Mutating an antibody Fv against a Filimonas zeae helix-turn-helix protein

The Fv covers a largely helical surface that mixes aromatic, aliphatic and charged side chains and takes in a short connecting loop. That surface belongs to a Cro/C1-type HTH DNA-binding domain-containing protein from Filimonas zeae, possibly just one domain of it. All structures and effects here come from a prediction model's assessment of the interface, not from measurement.

Target: MITEPPFSTAKKLIDSGHIQNIKDLLDTVPKTRLARAMKTAPERFNKLIENPPLFTFEDAYKIADLIGVDERTLVLIIHEEKVRQQQFKEKAQKTKTKK

Starting Fv: VH: QVQLQESGPGLVQPSQSLSITCTVSGFSLTGYDDHWVRQSPGKGLEWLGVILANGRTAYNAAFISRLSISKDNSKSQVFFKMNSLQTNDTAIYFCVRRLSGNAEAVYWGQGTLVTVSA VL: DVLMTQTPLSLPVSLGDQASISCRSSQTEFEGYAKKRLEWYLQKPGQSPKLLIYKGSNRASGVPDRFSGSGSGTDFTLKISRVEAADLGVYYCFQSSVYQDTFGGGTKLEIK

Folding the sequences together gives this model.
């Protein structure tokens, strides 16, 4: 299987550790391009991005196949996105409590 | 061309630790996942674990409490360590390299025999 | 835990026979992706295993067309249309997954 940009670029950046979460991945692979390649409706894909726990293992397998990396790597990338978003929500809560 | 060579101790006593080094040549150092597999008369081939291109590891659940895989890309070496060996850990140990994104690109070392005997 | 159940354990043949080896995965999740992670290996005495089939049905470079892999879901088969002496040894199926990678128990192809 021959991968092409932007997926081939994403593979190199994943293998080197520069892409660690979904936000990083989307900086390289445009959201609409990835949703189309996954054959996932744009509305569903937006929900996945906004709420990472909604990603299934099947979604991880699809993305791993498109990029050409081990599916365990994609599971970790999705998990790190959940962590990234939770940290952002916690900071926003502290700001809202007005210290 | 592409070569993987395991270097291990040969003979180990029960309860001791096993360390094996896999030296890899003929490859670019990026885009590979490195696996460890062993072979014994009683269980044939057993997958033990992997260190992925990005440095993360995954282990066979039966071995996770006593197994550690690491690597040094500057030396083109992959390291295998297993603690608390018993006689049923006697096996040929292989390192196996896979090129990410190319399912056909699988390269096996020659294997190194490790005997665990009191 | 993922189990790969391989049958038969021993397969005695005459040269020129057809041989068939079966592999069944206990992993029922992700069946649409299982074939893409299914491989067959041959190990001859004193050698490291050699890849024969990848992605369930693709022959590795240099593998004769008398070897064929098939199957889907959880059930996979390796067939050898006309066994030659060079085909003797132990065959293993292998499958990777998000949980872990697993080999089958092996099938020894040997002369009657």
């Amino acid at each position: 299987m021959i991968t092409e940009p932007p997926f081939s670029t994403a593979k190199k950046l994943i293998d080197s550790g520069h892409i660690q979460n979904i936000k990083d991945l989307l900086d390289t692979v445009p959201k609409t391009r990835l949703a189309r390649a996954m054959k996932t409706a744009p509305e569903r894909f937006n929900k996945l991005i906004e709420n990472p726990p909604l990603f299934t293992f099947e979604d991880a397998y699809k993305i791993a196949d498109l990029i050409g990396v081990d599916e365990r790597t994609l599971v970790l990338i999705i998990h790190e996105e959940k962590v990234r978003q939770q940290q952002f929500k916690e900071k926003a809560q502290k700001t809202k409590t007005k210290k | 061309q592409v070569q993987l060579q395991e270097s291990g101790p040969g003979l180990v006593q029960p309860s001791q630790s096993l360390s094996i080094t896999c030296t890899v040549s003929g490859f670019s150092l990026t885009g590979y996942d490195d696996h460890w597999v062993r072979q014994s008369p009683g269980k044939g081939l057993e997958w033990l674990g992997v260190i992925l291109a990005n440095g993360r590891t995954a282990y066979n659940a039966a071995f996770i409490s006593r197994l550690s895989i690491s690597k040094d890309n500057s030396k083109s070496q992959v390291f295998f360590k297993m603690n608390s060996l018993q006689t049923n850990d006697t096996a040929i140990y292989f390192c196996v390299r896979r090129l990410s994104g190319n399912a056909e690109a699988v390269y096996w070392g020659q294997g190194t025999l490790v005997t665990v005997s009191a | 835990d993922v189990l790969m159940t391989q049958t038969p354990l021993s397969l005695p043949v005459s040269l020129g026979d057809q041989a068939s080896i079966s592999c069944r995965s206990s992993q029922t999740e992700f069946e649409g992706y299982a074939k893409k992670r299914l491989e067959w290996y041959l190990q001859k005495p004193g050698q490291s295993p050699k890849l024969l089939i990848y992605k369930g049905s693709n022959r590795a470079s240099g593998v004769p067309d008398r070897f064929s892999g098939s199957g889907s879901g959880t059930d996979f088969t390796l067939k050898i249309s006309r066994v030659e002496a060079a085909d003797l040894g132990v065959y293993y199926c292998f499958q990777s997954s998000v949980y872990q990678d697993t080999f089958g128990g092996g099938t020894k192809l040997e002369i009657k």

Numbering is sequential along each chain. At the start, the light chain lies against target helix residues F57, Y61, D65 and E71, while the heavy chain reaches target D15, L76 and loop residues G68 and D70. Each round is compared with the baseline, the best design so far.

Round 1. Light-chain F30->Y leaves computed binding about level, and the baseline stays. The CDR-L1 phenylalanine rests against target F57 and Y61, whereas tyrosine keeps only F57. The added hydroxyl seems tolerated but brings no evident benefit.

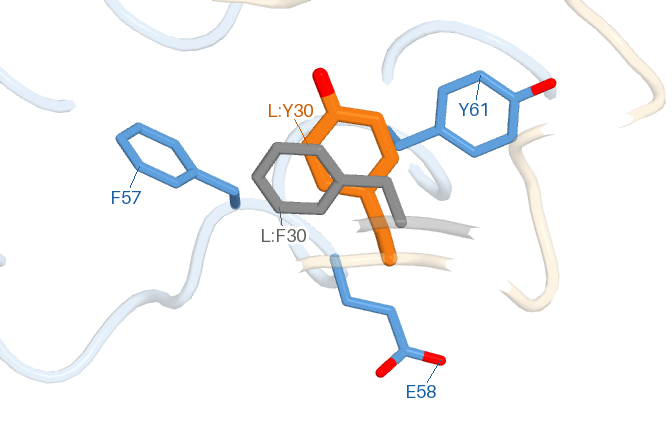
Light-chain F30->Y by target F57, E58 and Y61, with the old side chain gray, the new one orange and the target's residues blue. These views use one predicted model apiece and draw its polar contacts as dashes; the discussion ignores those that don't recur across predictions.

Round 2. With heavy-chain V50->Y, the Fv is far less likely to bind, by the model. This CDR-H2 valine only grazes target R72, and the variant has no reliable placement. A large ring may not fit where the compact valine sits.

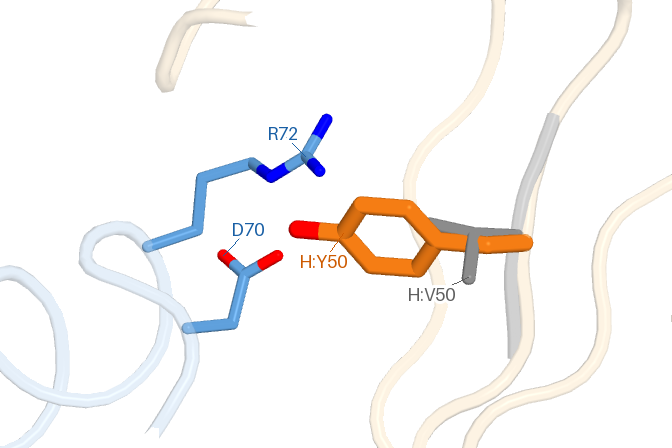
Heavy-chain V50->Y, overlaid on the earlier pose, near target D70 and R72.

Round 3. Heavy-chain G31->I sends computed binding sharply down. The CDR-H1 glycine brushes target K11 and D15, and with isoleucine the model cannot settle on a complex. A branched hydrophobic group could crowd these charged residues or restrict the loop's backbone.

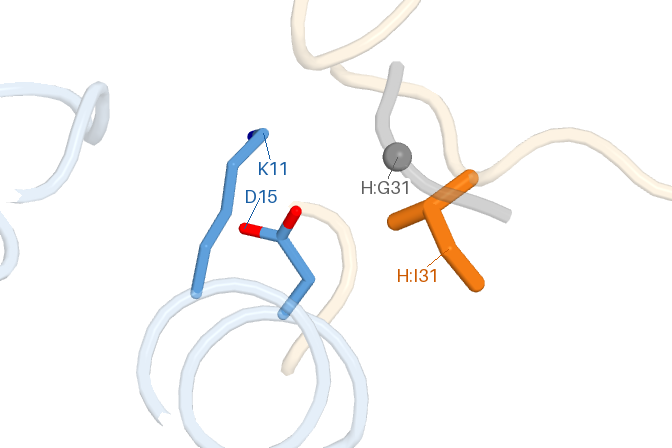
Heavy-chain G31->I beside target K11 and D15.

Round 4. Computed binding falls steeply with light-chain S97->E. The CDR-L3 serine lies at the fringe of target Y61, E71 and R72. The variant's pose is uncertain, but a longer, acidic side chain next to E71 could suffer both crowding and repulsion.

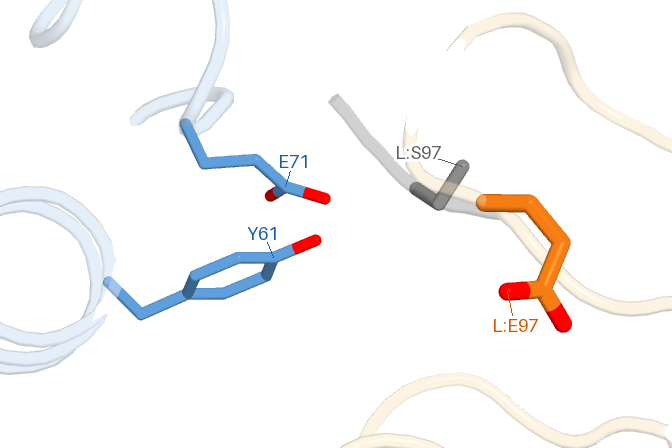
Light-chain S97->E, overlaid on the earlier pose, near target Y61 and E71.

Round 5. Light-chain R37->E and S97->L together make binding much less likely, by the model, and leave no dependable pose. The CDR-L1 arginine lies against target Y61 and forms salt bridges with D65 and E71, so glutamate would put acid against acid. Leucine may also be too bulky at position 97, and the effects cannot be separated.

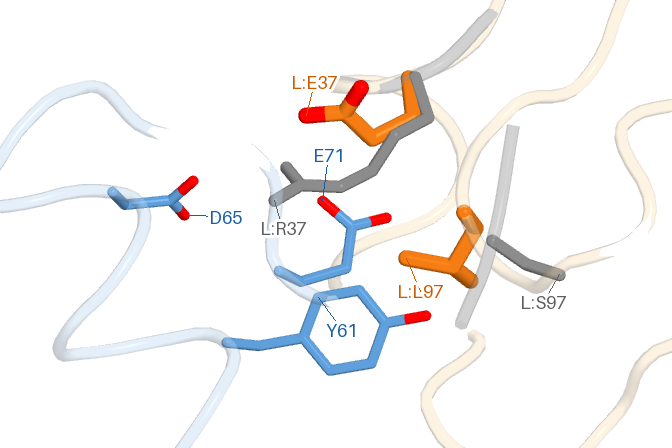
Light-chain R37->E and S97->L, overlaid on the earlier pose, with target Y61, D65 and E71.

Round 6. Pairing heavy-chain G101->S with light-chain Q100->Y lowers computed binding greatly. The CDR-H3 glycine hydrogen-bonds to target G68, backbone to backbone, while the glutamine just skims target R72. Serine might disturb that close approach, or tyrosine might lack room. With no trustworthy pose, neither can be singled out.

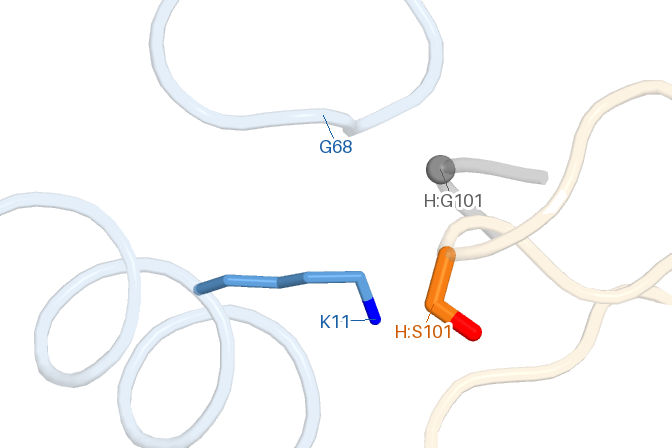
Heavy-chain G101->S, overlaid on the earlier pose, near target K11 and G68.

Round 7. After heavy-chain L52->P, computed binding is far lower. The leucine leans on target D70, and the proline variant has no convincing placement. Proline shortens the side chain and constrains the backbone, which may reshape CDR-H2.

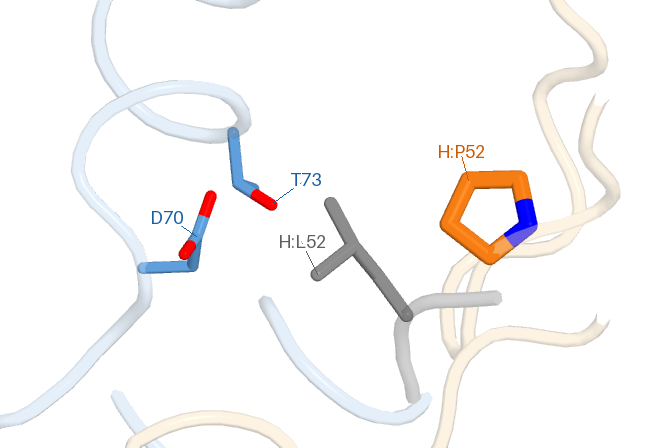
Heavy-chain L52->P beside target D70 and T73.

Round 8. Light-chain Y33->E makes the Fv far less likely to bind, by the model. This CDR-L1 tyrosine spreads across target E58, Y61 and K62. Glutamate, for which no clear pose emerges, gives up the ring and would bring negative charge near E58.

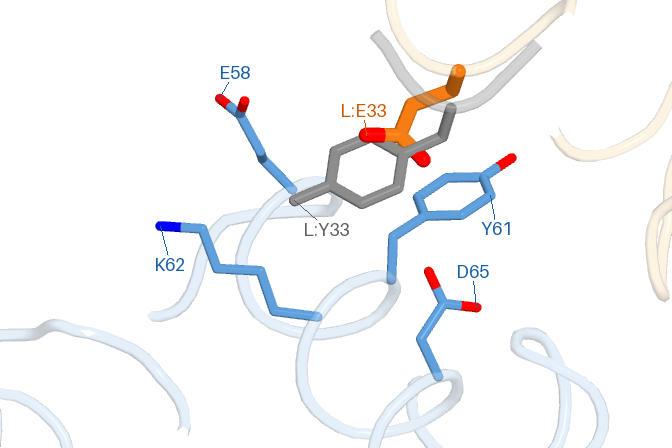
Light-chain Y33->E, overlaid on the earlier pose, with target E58, Y61, K62 and D65.

Round 9. Computed binding drops heavily when light-chain F30->L comes with light-chain D101->S, and the complex is left undefined. Leucine removes the ring that meets target F57 and Y61, and serine removes the CDR-L3 charge that pairs with target R72. Either loss could be responsible.

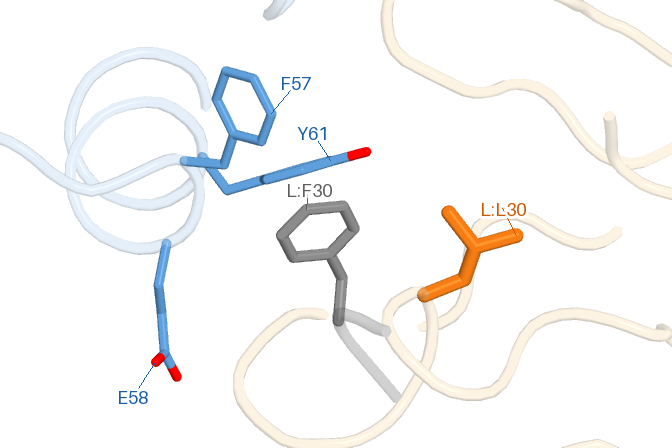
Light-chain F30->L, overlaid on the earlier pose, near target F57, E58 and Y61.

Round 10. The light-chain pair Y33->R and Y99->A also takes computed binding a long way down. Y33 covers target E58, Y61 and K62, and Y99 in CDR-L3 sits on target F57. The model cannot place the variant with confidence. Stripping both rings plausibly costs much of the packing on this helix, though their shares are unknown.

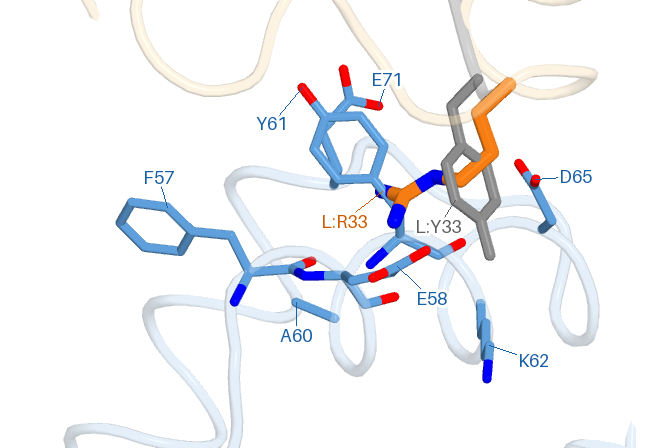
Light-chain Y33->R, overlaid on the earlier pose, among target residues including E58, Y61, K62 and D65.

Round 11. Heavy-chain R56->Q leaves binding much less likely, by the model. The CDR-H2 arginine lies against target L76 without a salt bridge, and glutamine yields no reliable pose. Arginine's longer reach may matter, but that contact alone does not explain so large a loss.

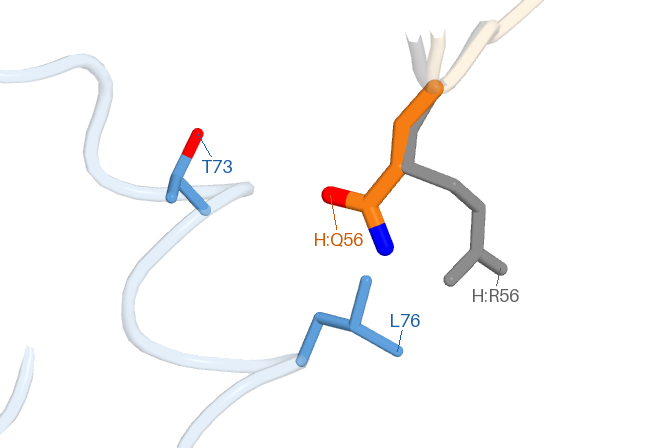
Heavy-chain R56->Q, overlaid on the earlier pose, near target T73 and L76.

Round 12. With heavy-chain N54->T and light-chain V98->I, computed binding goes up, and both mutations enter the baseline. The CDR-H2 asparagine only grazes target I14, D15, G17 and T73, whereas threonine settles against I14. In CDR-L3, isoleucine keeps valine's packing on target F57, Y61, E71 and V75, and its backbone hydrogen bond to Y61. An extra carbon may fill this largely hydrophobic patch better, but the gain belongs to the pair.

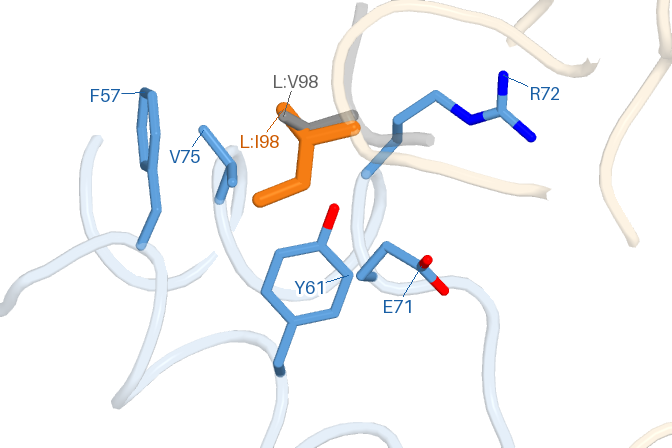
Light-chain V98->I among target F57, Y61, E71, R72 and V75.

Round 13. Heavy-chain A53->R with heavy-chain N102->Y brings computed binding down, so the baseline stands. Arginine keeps alanine's packing on target D15, adding a salt bridge to it and a hydrogen bond to the backbone of target I14. Tyrosine trades a glancing contact with target M1 for a hydrogen bond to target D65. Elsewhere, heavy-chain L52 meets target R72, light-chain Y33 hydrogen-bonds to target E58 and light-chain R37 packs against target E71, while heavy-chain T54 leaves I14. These mostly attractive changes do not explain the decline.

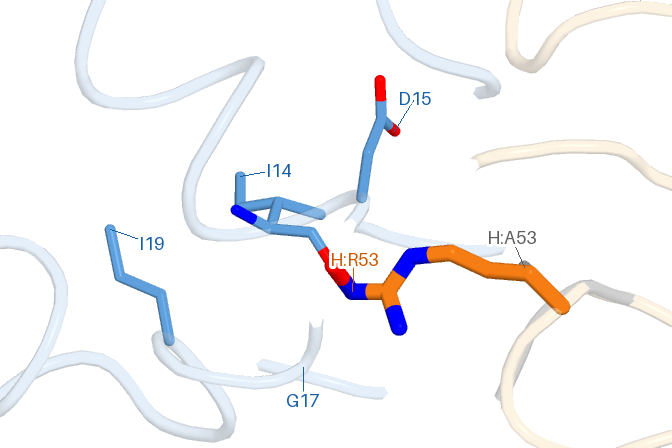
Heavy-chain A53->R near target I14, D15, G17 and I19, with the old binder overlaid on the new pose.

Round 14. Heavy-chain D33->H makes the Fv more likely to bind, by the model, and is carried forward. The CDR-H1 aspartate sits close to the like charge of target D70, while histidine only brushes D70 and D15. Relief of repulsion is the likely reason. Nearby, heavy-chain T54 shifts from target I14 to D15, packing against it and making a backbone-to-backbone hydrogen bond, and heavy-chain S100 gains a backbone hydrogen bond to target K11.

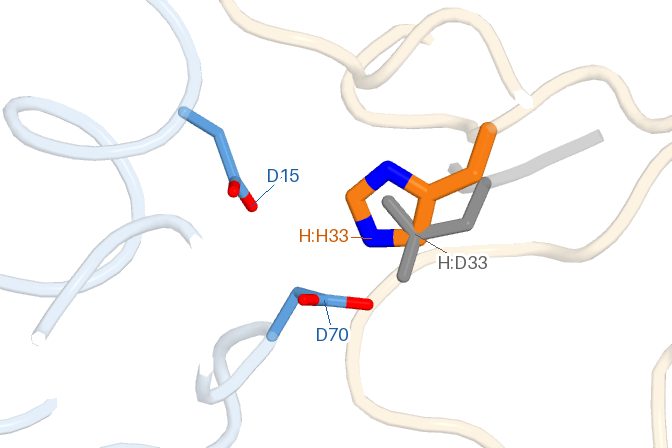
Heavy-chain D33->H beside target D15 and D70.

Round 15. Light-chain Y33->F cuts computed binding severely. Phenylalanine retains the ring that covers target E58, Y61 and K62, yet no dependable pose results. The hydroxyl may suit these charged surroundings, although the baseline's packing contacts do not show why it should matter so much.

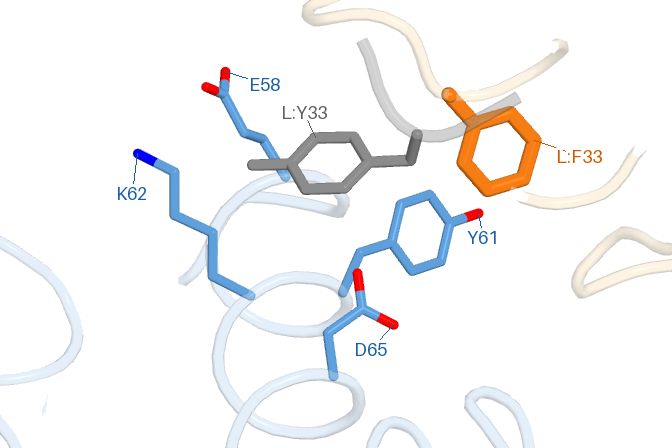
Light-chain Y33->F with target E58, Y61, K62 and D65.

Round 16. Light-chain Y33->R, now on its own, leaves the Fv far less likely to bind, by the model. Arginine preserves the packing on target E58, Y61 and K62 and adds salt bridges to E58 and D65, so the contacts do not account for the fall. Given the glutamate and phenylalanine results, the site seems to favor tyrosine's combination of ring and hydroxyl.

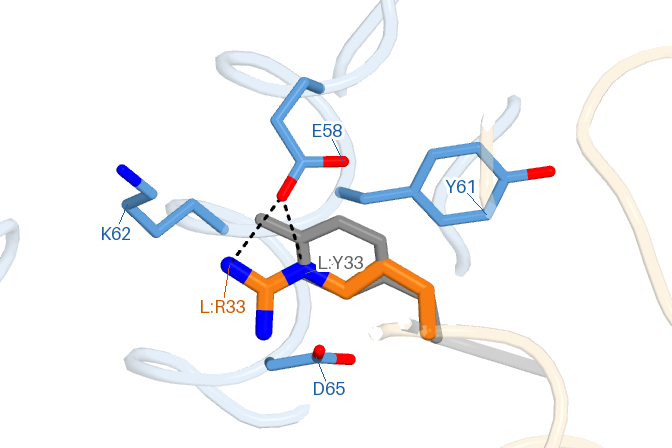
Light-chain Y33->R with target E58, Y61, K62 and D65.

Round 17. Computed binding goes down sharply with light-chain R37->H. Arginine lies against target Y61 and E71 and pairs with the charges of D65 and E71, while the histidine variant has no clear placement. Shorter and mostly neutral, histidine probably cannot span those acids.

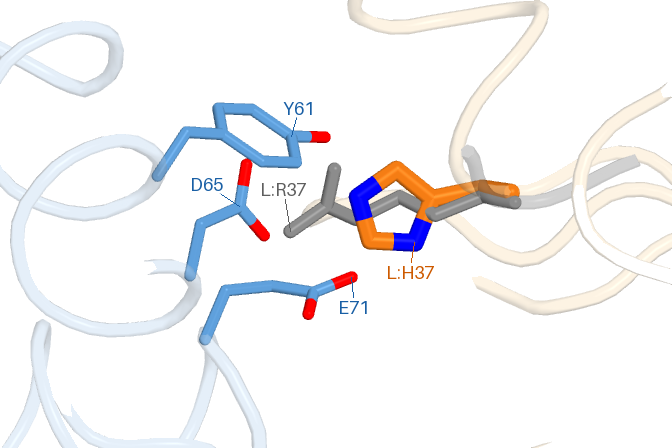
Light-chain R37->H, overlaid on the earlier pose, near target Y61, D65 and E71.

The best design overall comes from round 14 and carries heavy-chain D33->H and N54->T with light-chain V98->I. By the model, it is far more likely to bind than the starting Fv, though its predicted interface is only moderately confident.

Final Fv: VH: QVQLQESGPGLVQPSQSLSITCTVSGFSLTGYHDHWVRQSPGKGLEWLGVILATGRTAYNAAFISRLSISKDNSKSQVFFKMNSLQTNDTAIYFCVRRLSGNAEAVYWGQGTLVTVSA VL: DVLMTQTPLSLPVSLGDQASISCRSSQTEFEGYAKKRLEWYLQKPGQSPKLLIYKGSNRASGVPDRFSGSGSGTDFTLKISRVEAADLGVYYCFQSSIYQDTFGGGTKLEIK

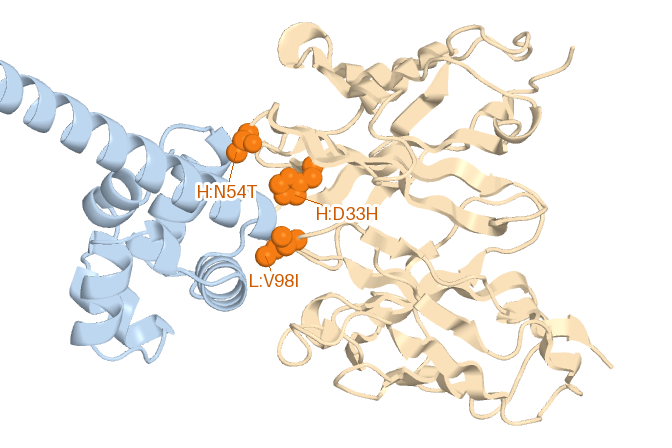
The whole final complex, with the target pale blue, the Fv pale orange and the side chains that differ from the start as orange spheres.

The predictions favor aromatic and aliphatic cover over target F57 and Y61, supplied by light-chain F30, Y33, I98 and Y99. Light-chain position 30 accepts either phenylalanine or tyrosine, whereas position 33 prefers tyrosine to everything tried. Around that patch, the modelled interface matches charges: light-chain R37 faces target D65 and E71, light-chain K36 faces D65, and light-chain D101 faces target R72. Of these, only R37 is changed alone, and the result argues for a long, positive side chain.

On the heavy chain, the predictions favor a non-acidic residue such as H33 near target D70, with L52 against D70 and R56 against target L76. Small residues, A53, T54 and S100, meet target D15, and G101 pairs with the backbone of target G68. They disfavor acids near the target's acids, proline at heavy-chain position 52, and larger side chains at heavy-chain positions 31 and 50 or light-chain position 97. Extra salt bridges alone are no assurance of better predicted binding on this surface.